# Side-chain requirements of a minibinder against shikimate kinase

The target was shikimate kinase from Actinomycetota, with the sequence: MIVLVGFMGAGKTTVGRILARRLGVPFRDSDVVIEQRAGRPIRQIFAEEGEPAFRDLEHKVIADLLDGTDSVLALGGGAVQRADTRDLLKDVPVAYLRISYAEAMRRVGGDQGRPMLVRPDVAQLHAERDLVYAEAATVTVDAGTSPPEAIARDILTLLADAEAS

The starting design was a 67-residue minibinder: QELDEEEKEALFEEALELLEYMENNDDDDDFSFDDILFFYEAMKRILGDEYGEEFEKLFREFLKKFQ

Predicted structure:
Amino acid sequence: MIVLVGFMGAGKTTVGRILARRLGVPFRDSDVVIEQRAGRPIRQIFAEEGEPAFRDLEHKVIADLLDGTDSVLALGGGAVQRADTRDLLKDVPVAYLRISYAEAMRRVGGDQGRPMLVRPDVAQLHAERDLVYAEAATVTVDAGTSPPEAIARDILTLLADAEAS
Amino acid sequence: QELDEEEKEALFEEALELLEYMENNDDDDDFSFDDILFFYEAMKRILGDEYGEEFEKLFREFLKKFQ
Repeated sequence: MIVLVGFMGAGKTTVGRILARRLGVPFRDSDVVIEQRAGRPIRQIFAEEGEPAFRDLEHKVIADLLDGTDSVLALGGGAVQRADTRDLLKDVPVAYLRISYAEAMRRVGGDQGRPMLVRPDVAQLHAERDLVYAEAATVTVDAGTSPPEAIARDILTLLADAEAS
Repeated sequence: QELDEEEKEALFEEALELLEYMENNDDDDDFSFDDILFFYEAMKRILGDEYGEEFEKLFREFLKKFQ
């Protein structure tokens, strides 16, 4: 089991599929499983029932996936913001795919002069998330400039080194 | 609050346009809806409690348009 966490634009799905292929295990995305289990898109769950209902379902889905078949599991960017969901990860290898705010915003098209994206309070929210991801993680890799294949190799190397310690 | 009503409306419109852009460009699966919720949380911080509830109502109505 390897869990991937990180901010948007970090490439959790792309890297996760490479890792899963290399390890001969399934790739899982918690958001996909949430939608399958609810029978609705997450945006509909949020629109109809609000964020707390979505986060409760997210917690339950992640718990079940961690208790299931060995896999590479990518979590949604906000999943680890909730402490009880972080607690589920305490005995699991977690890789934080770290990306700077500036690079993430460039990847989502944020270099188009969008005033919201240049606000210090928005960058501070990213900085707060960075600390939470780092605390939840077993290893941290730089996902900002490296190709996905290199990131996947680095994750495996770092997890092997952490296990030997 | 540091923003007047016109500035708040402009940021609200920018947030919705960005969410729509990310939704339409999620073919590569590098983004999840939970990543988009980062901007929802950012707007809640910018607007504060008074405008946060109005934003949430409008945001949830926006999401219903993309069912």

The binder's second helix lay across a site centered on the target's glycine loop, G76 to G78, and the nearby R55 and R129. On one side, target F7, M8, V122 and L125 formed a hydrophobic surface adjoining the R114 to R119 segment, which met binder helix 1. On the other, target I42, R43, F46 and A47 faced binder helices 2 and 3.

Each mutant was compared with the parent sequence, meaning the best design up to that point, and mutations always refer to the binder. All structures and binding effects were computed, and they would have to be confirmed by experiment.

## Helix 2 and the preceding loop

The F38→R mutant underperformed the starting design in silico. Binder F38 had been enclosed by target F7, M8, Y101, V122, L125, H126 and R129. Arginine left most of these, hydrogen-bonding instead to target Y133 and the G77 backbone while bringing its positive charge near R129. The polar bonds apparently did not repay the lost aromatic packing, and phenylalanine was retained.

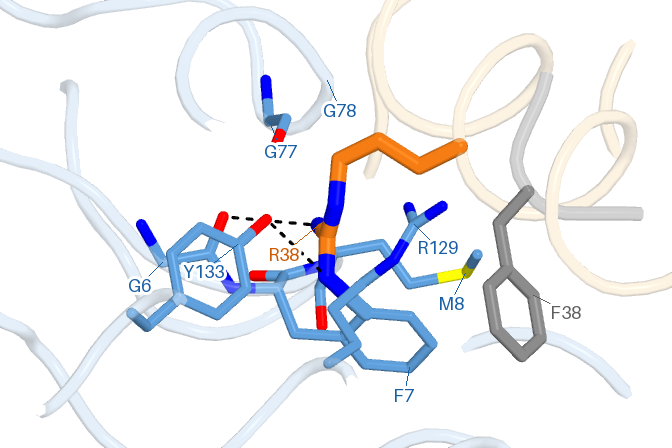
Binder F38→R, with the old side chain in gray, the new one in orange, and target residues including F7, G77, R129 and Y133 in blue. Each close-up shows one of several predicted models, with close polar atoms joined by dashes; the discussion ignores those that don't recur across predictions.

With M43→A, predicted binding was stronger, and the mutant became the parent sequence. The methionine had rested against target M116, which alanine hardly reached. Elsewhere, binder F39 gained contact with target V122 and binder E41 formed a salt bridge with target R129, although binder L11 lost target M116. Removing bulk may have let helix 2 settle more favorably.

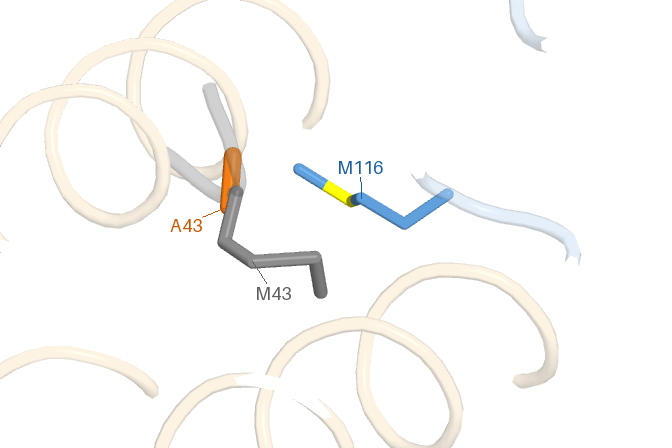
Binder M43→A beside target M116.

F31→Y + K65→N was computed to be favorable and was carried forward. Binder F31 had touched target M8 and V108, whereas tyrosine kept only V108, and position 65 had no lasting target contact in either form. Near the C-terminus, binder F66 gained contact with target R43 as binder Q67 left target Q44. These exchanges did not clearly explain the gain, and neither mutation could be credited alone.

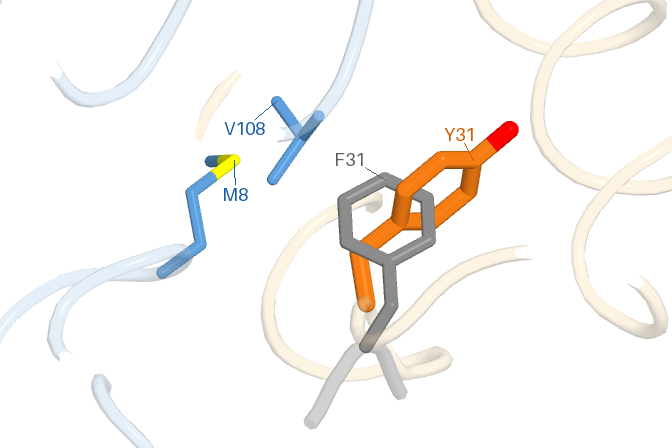
Binder F31→Y with target M8 and V108.

## The flanking helices and the interface rim

Predicted affinity was lower for E17→P, which was discarded. Both glutamate and proline only grazed target R114, so the contacts offered no explanation. Position 17 lay within helix 1, however, and proline, which lacks the amide hydrogen needed for helical hydrogen bonding, probably strained the binder's fold.

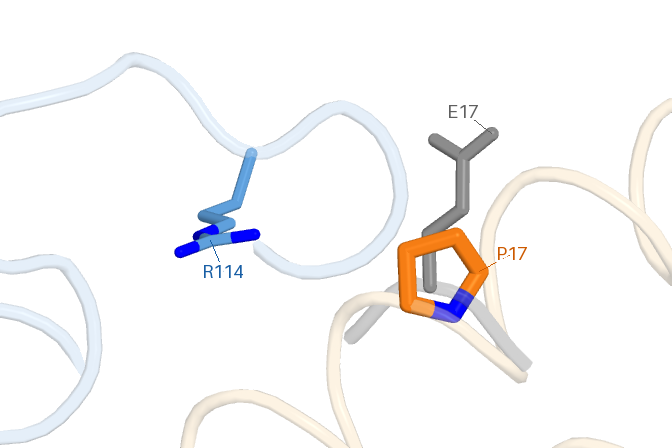
Binder E17→P near target R114.

Y51→K left predicted binding essentially unchanged, and the parent sequence was kept. Neither side chain at this helix 3 position engaged the target consistently, which may be why an aromatic ring and a charged chain were interchangeable.

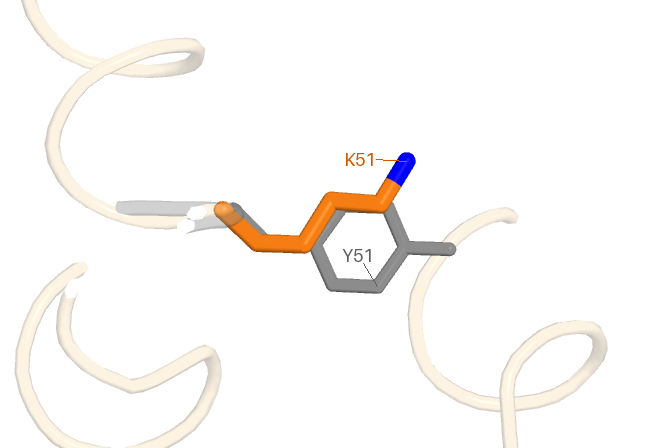
Binder Y51→K, with no target residue close enough to be drawn.

The combination L18→M + Y21→R + Y31→L + R60→E underperformed by a large margin in silico and was rejected. Binder R60 had lain against target F46 and A47 and hydrogen-bonded to their backbone; glutamate, a poor hydrogen-bond donor, lost this attachment. Binder L31 gave up target V108, while binder R21 bonded to the target G109 backbone but placed a like charge beside R114. Binder M18 kept target L117 and exchanged M116 for V108 and R114. The lost bonds, lost packing and added repulsion could all have contributed.

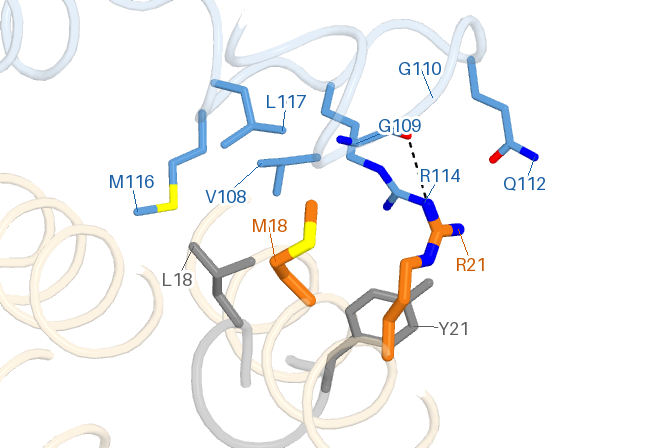
Binder L18→M + Y21→R with target residues including V108, G109, R114, M116 and L117.

E17→D + E23→L + D29→A + F66→Y outperformed the parent sequence in silico and replaced it. Binder Y66 lay against target R43 as phenylalanine had, while L23 gave up the glutamate's salt bridge to that arginine. Binder D17 remained marginal to target R114, and position 29 still had no stable partner. Elsewhere, binder L11 and Y31 gained contact with target M116 and M8, respectively. This added packing may have helped, though no single mutation could be assigned the benefit.

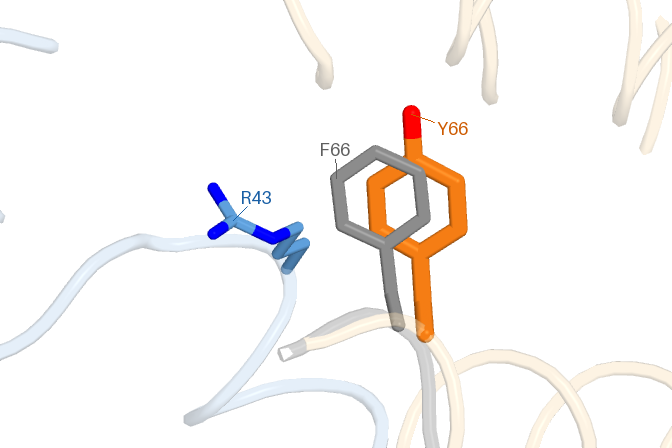
Binder F66→Y beside target R43.

## Charged contacts and the glycine loop

For E41→K + I46→K, predicted binding was weaker, and neither mutation was kept. Binder E41 had formed salt bridges with target R55 and R129 while lying near the like-charged E51. Lysine reversed this pattern, pairing with target E51 but facing the positive R129. Binder K46 added a salt bridge to target D121, and helix 1 lost contacts with target P115, M116 and R119. The new ion pairs seemingly did not compensate for what was surrendered.

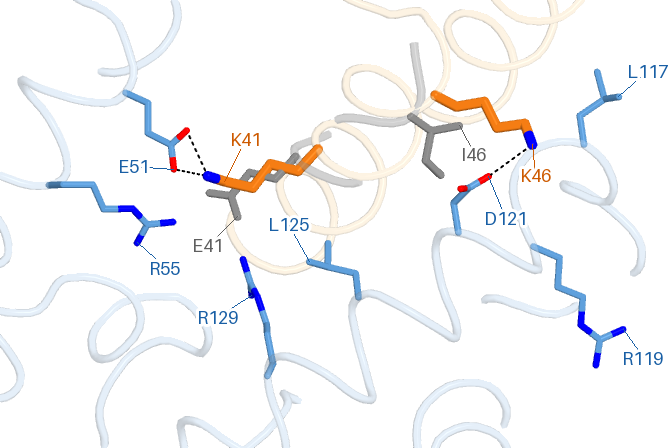
Binder E41→K + I46→K with target residues including E51, R55, D121 and R129.

L18→Y + Y31→Q + S32→V + R45→N was computed to be unfavorable and was set aside. Binder Y18 preserved contact with target M116 and L117 and added a hydrogen bond to the G109 backbone. However, binder Q31 left target M8 and V108, and V32 lacked the hydroxyl for a hydrogen bond to target D31. The shorter, neutral binder N45 lost the salt bridge to target E128 and scarcely reached L125. Because binder D34 also lost its pairing with target R55, the cost may have been spread over several positions.

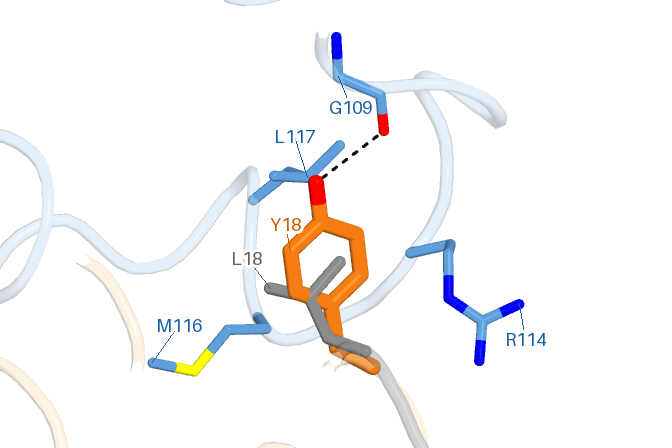
Binder L18→Y with target G109, R114, M116 and L117.

D4→S + Y21→E + D34→S + Y66→F gave much lower predicted affinity, so the parent sequence stood. Although close to target D31 and E58, binder D34 had formed a salt bridge with target R55 and a hydrogen bond to the G78 backbone. Serine offered only a bond to the target G77 backbone. Binder E21 paired with target R114, binder F66 only brushed target R43, and position 4 stayed uninvolved. The binder also shifted on the target. Loss of the aspartate's polar network was a plausible cause, though it was not tested alone.

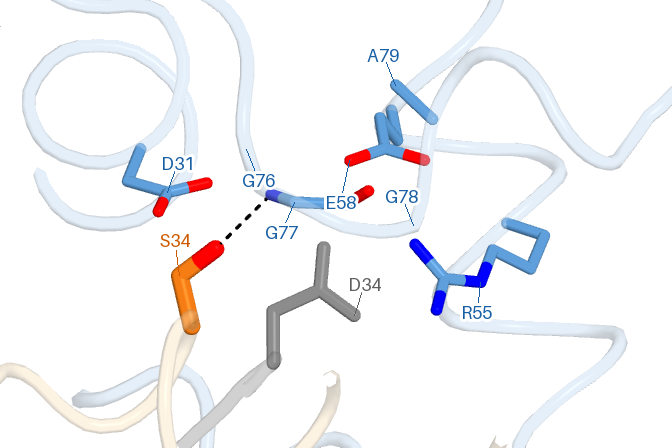
Binder D34→S with target D31, R55, E58 and G76 to A79.

## The hydrophobic face of helix 2

Predicted binding of A15→F + M22→S + F33→D + F38→D was far weaker, and the mutant was dropped. Binder F33 had contacted target I42, R43 and F46, while binder F38 had occupied the hydrophobic pocket around target F7, V122 and L125. The aspartates formed salt bridges with target R43 and R129, respectively, but abandoned F46 and most of that pocket, and the binder moved. Binder F15 lost alanine's contact with target M116, and position 22 remained peripheral. As with F38→R, charge appeared to be a poor substitute for a buried ring.

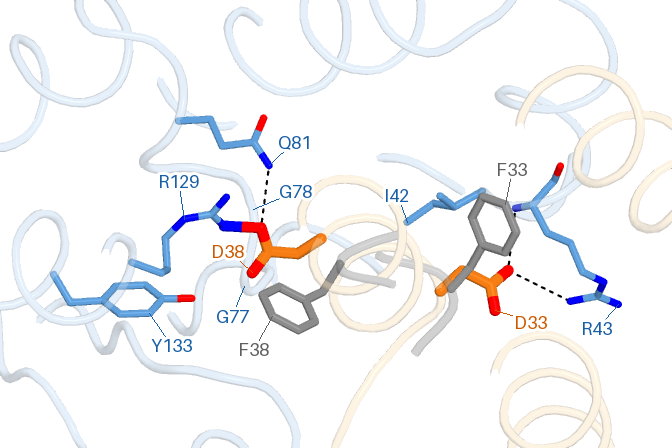
Binder F33→D + F38→D with target residues including I42, R43, G77 and R129.

L16→M + D26→M + Y40→L + Y51→K had higher predicted affinity and became the parent sequence. Of these positions, only 40 contacted the target consistently, with leucine replacing tyrosine against target F46. Binder E41, I46 and E56 gained contacts with target L125, R119 and F46, respectively, while others lapsed, including that of binder F38 with target M8. Leucine may have fitted more comfortably, but its effect was not isolated; Y51→K alone had been neutral in an earlier parent sequence.

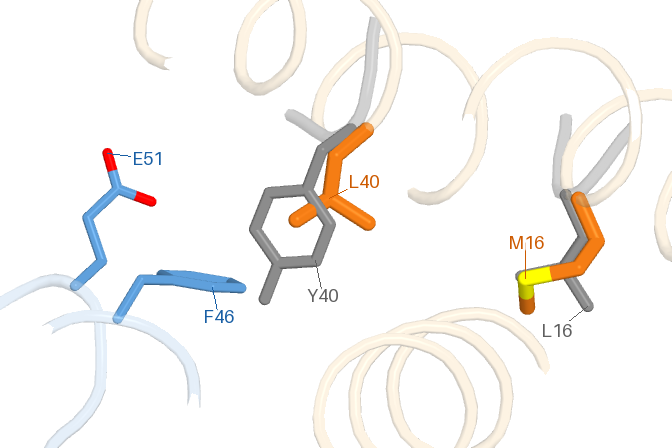
Binder Y40→L + L16→M, shown with target F46 and E51.

In silico, L18→F + F33→L + F38→R + L63→K greatly underperformed and was not adopted. No reliable binding arrangement emerged, so the new contacts could not be described. In the parent sequence, binder L18 had touched target L117, binder F33 and L63 had shared target F46, and binder F38 had filled its pocket. F38→R was already unfavorable alone, and disturbing the other side of the interface may have compounded its effect.

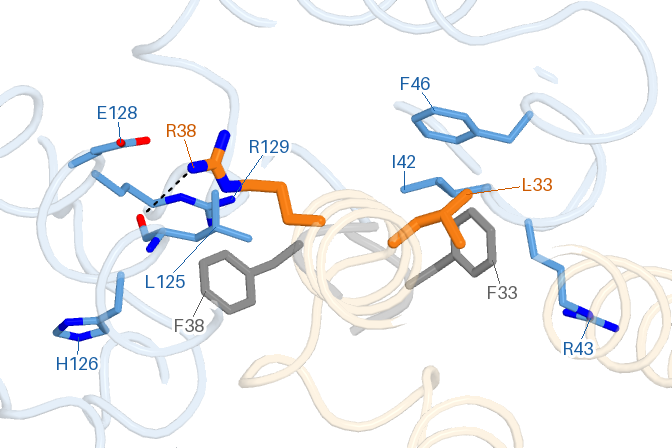
Binder F38→R + F33→L with target residues including I42, F46, L125 and R129.

The mutant D30→G + F39→I + A42→K + E56→H was computed to be strongly unfavorable, leaving the parent sequence in place. Binder F39 had spanned target M8, M105, M116, L117 and V122, whereas isoleucine reached only M8 and M105. Binder K42 hydrogen-bonded to target Y101 but put a long, charged chain against V122 and L125, and binder F38 lost target V122. Binder G30 shed only glancing contacts, and H56 stayed against target F46. Reduced packing at position 39 and crowding at 42 were the likeliest explanations, though they could not be separated.

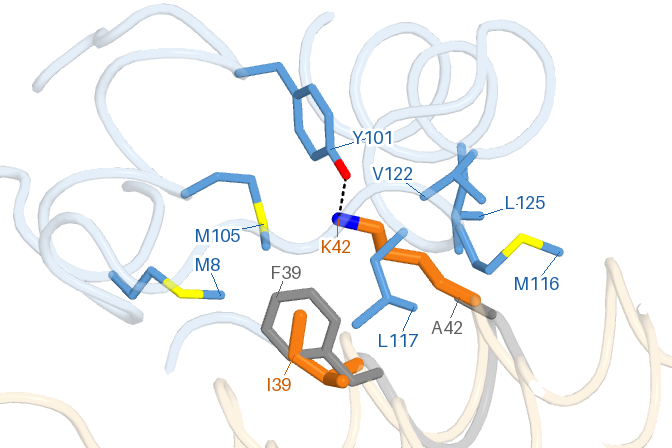
Binder F39→I + A42→K with target residues including M8, Y101, M105, V122 and L125.

F33→I weakened predicted binding and was not retained. Isoleucine preserved the contacts with target I42 and R43 but no longer reached F46. This single mutation suggested that hydrophobicity alone was insufficient here, and that the reach or aromatic character of phenylalanine mattered.

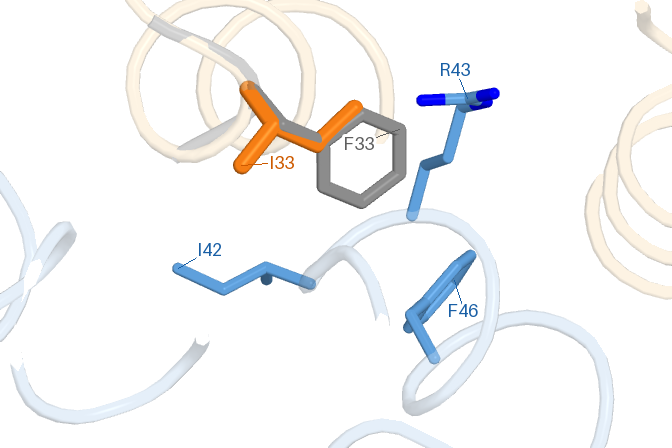
Binder F33→I with target I42, R43 and F46.

## The edge along target G109 to D121

With I46→Q, predicted affinity was about the same, and isoleucine was kept. Glutamine maintained contact with target D121 but lost R119, while binder F39 gained target Y101. With charged target residues as its neighbors, position 46 apparently had no strict need for a nonpolar side chain.

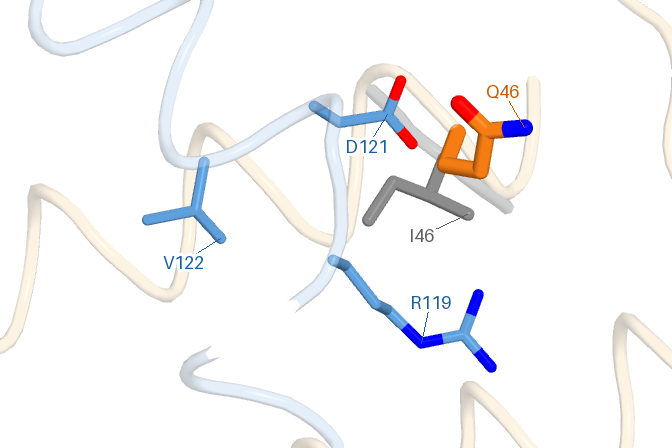
Binder I46→Q with target R119, D121 and V122.

Y21→D performed on a par with the parent sequence in silico and was not carried forward. The tyrosine's contact with target G110 gave way to a salt bridge with R114. An ion pair at this edge probably competed with water and offered little net advantage over the ring.

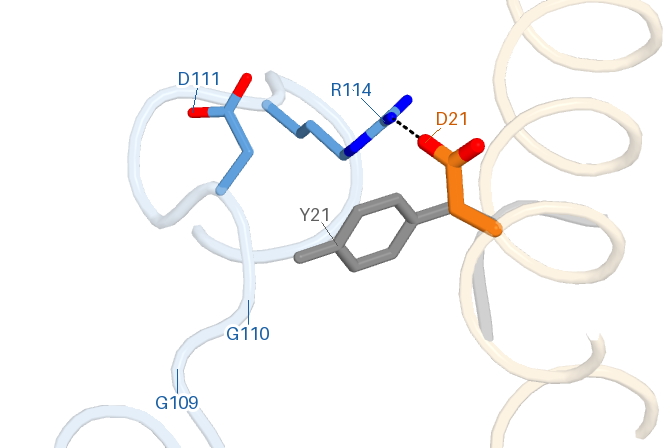
Binder Y21→D with target G109, G110, D111 and R114.

## The interface as a whole

The best design carried L16→M + E17→D + E23→L + D26→M + D29→A + F31→Y + Y40→L + M43→A + Y51→K + K65→N + F66→Y. Its predicted binding was far stronger than that of the starting design, and its interface was modelled with confidence.

Its sequence was: QELDEEEKEALFEEAMDLLEYMLNNMDDADYSFDDILFFLEAAKRILGDEKGEEFEKLFREFLKNYQ

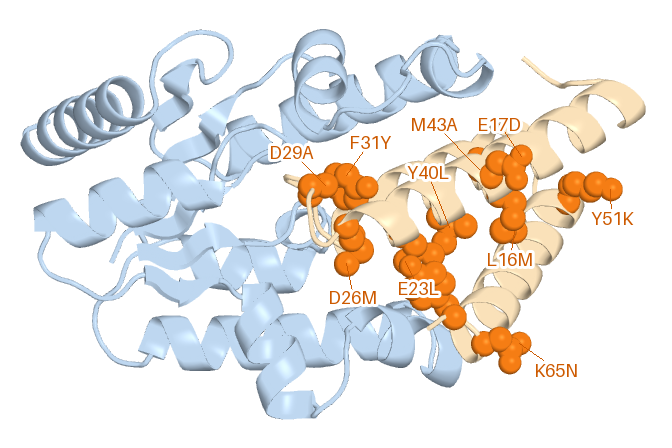
The whole final complex, with the target in pale blue, the binder in pale orange, and side chains that differ from the start as orange spheres.

The predictions favored an interface carried by aromatic residues on binder helix 2: F33 against target F46, F38 in the pocket bounded by target F7, V122 and L125, and F39 across target M8, M105 and M116. Single mutations supported the first two, whereas the evidence for F39 came from a combination. Nearby, alanine was preferred to methionine at binder position 43, and the best design had alanine at 42, leucine at 40, and tyrosine at 31 and 66.

The favored polar contacts were inferred from combined mutations. They placed acidic side chains at binder positions 34 and 41, facing target R55 and R129, and a hydroxyl at 32 for target D31. Arginines at binder positions 45 and 60 served target E128 and the backbone of F46 and A47, respectively. Binder positions 21, 46 and 51 tolerated the polar replacements tested singly. The predictions argued against proline within helix 1, against reversing charges that already complemented the target, and against trading the central aromatic rings for smaller or charged side chains, even when a new salt bridge or hydrogen bond resulted.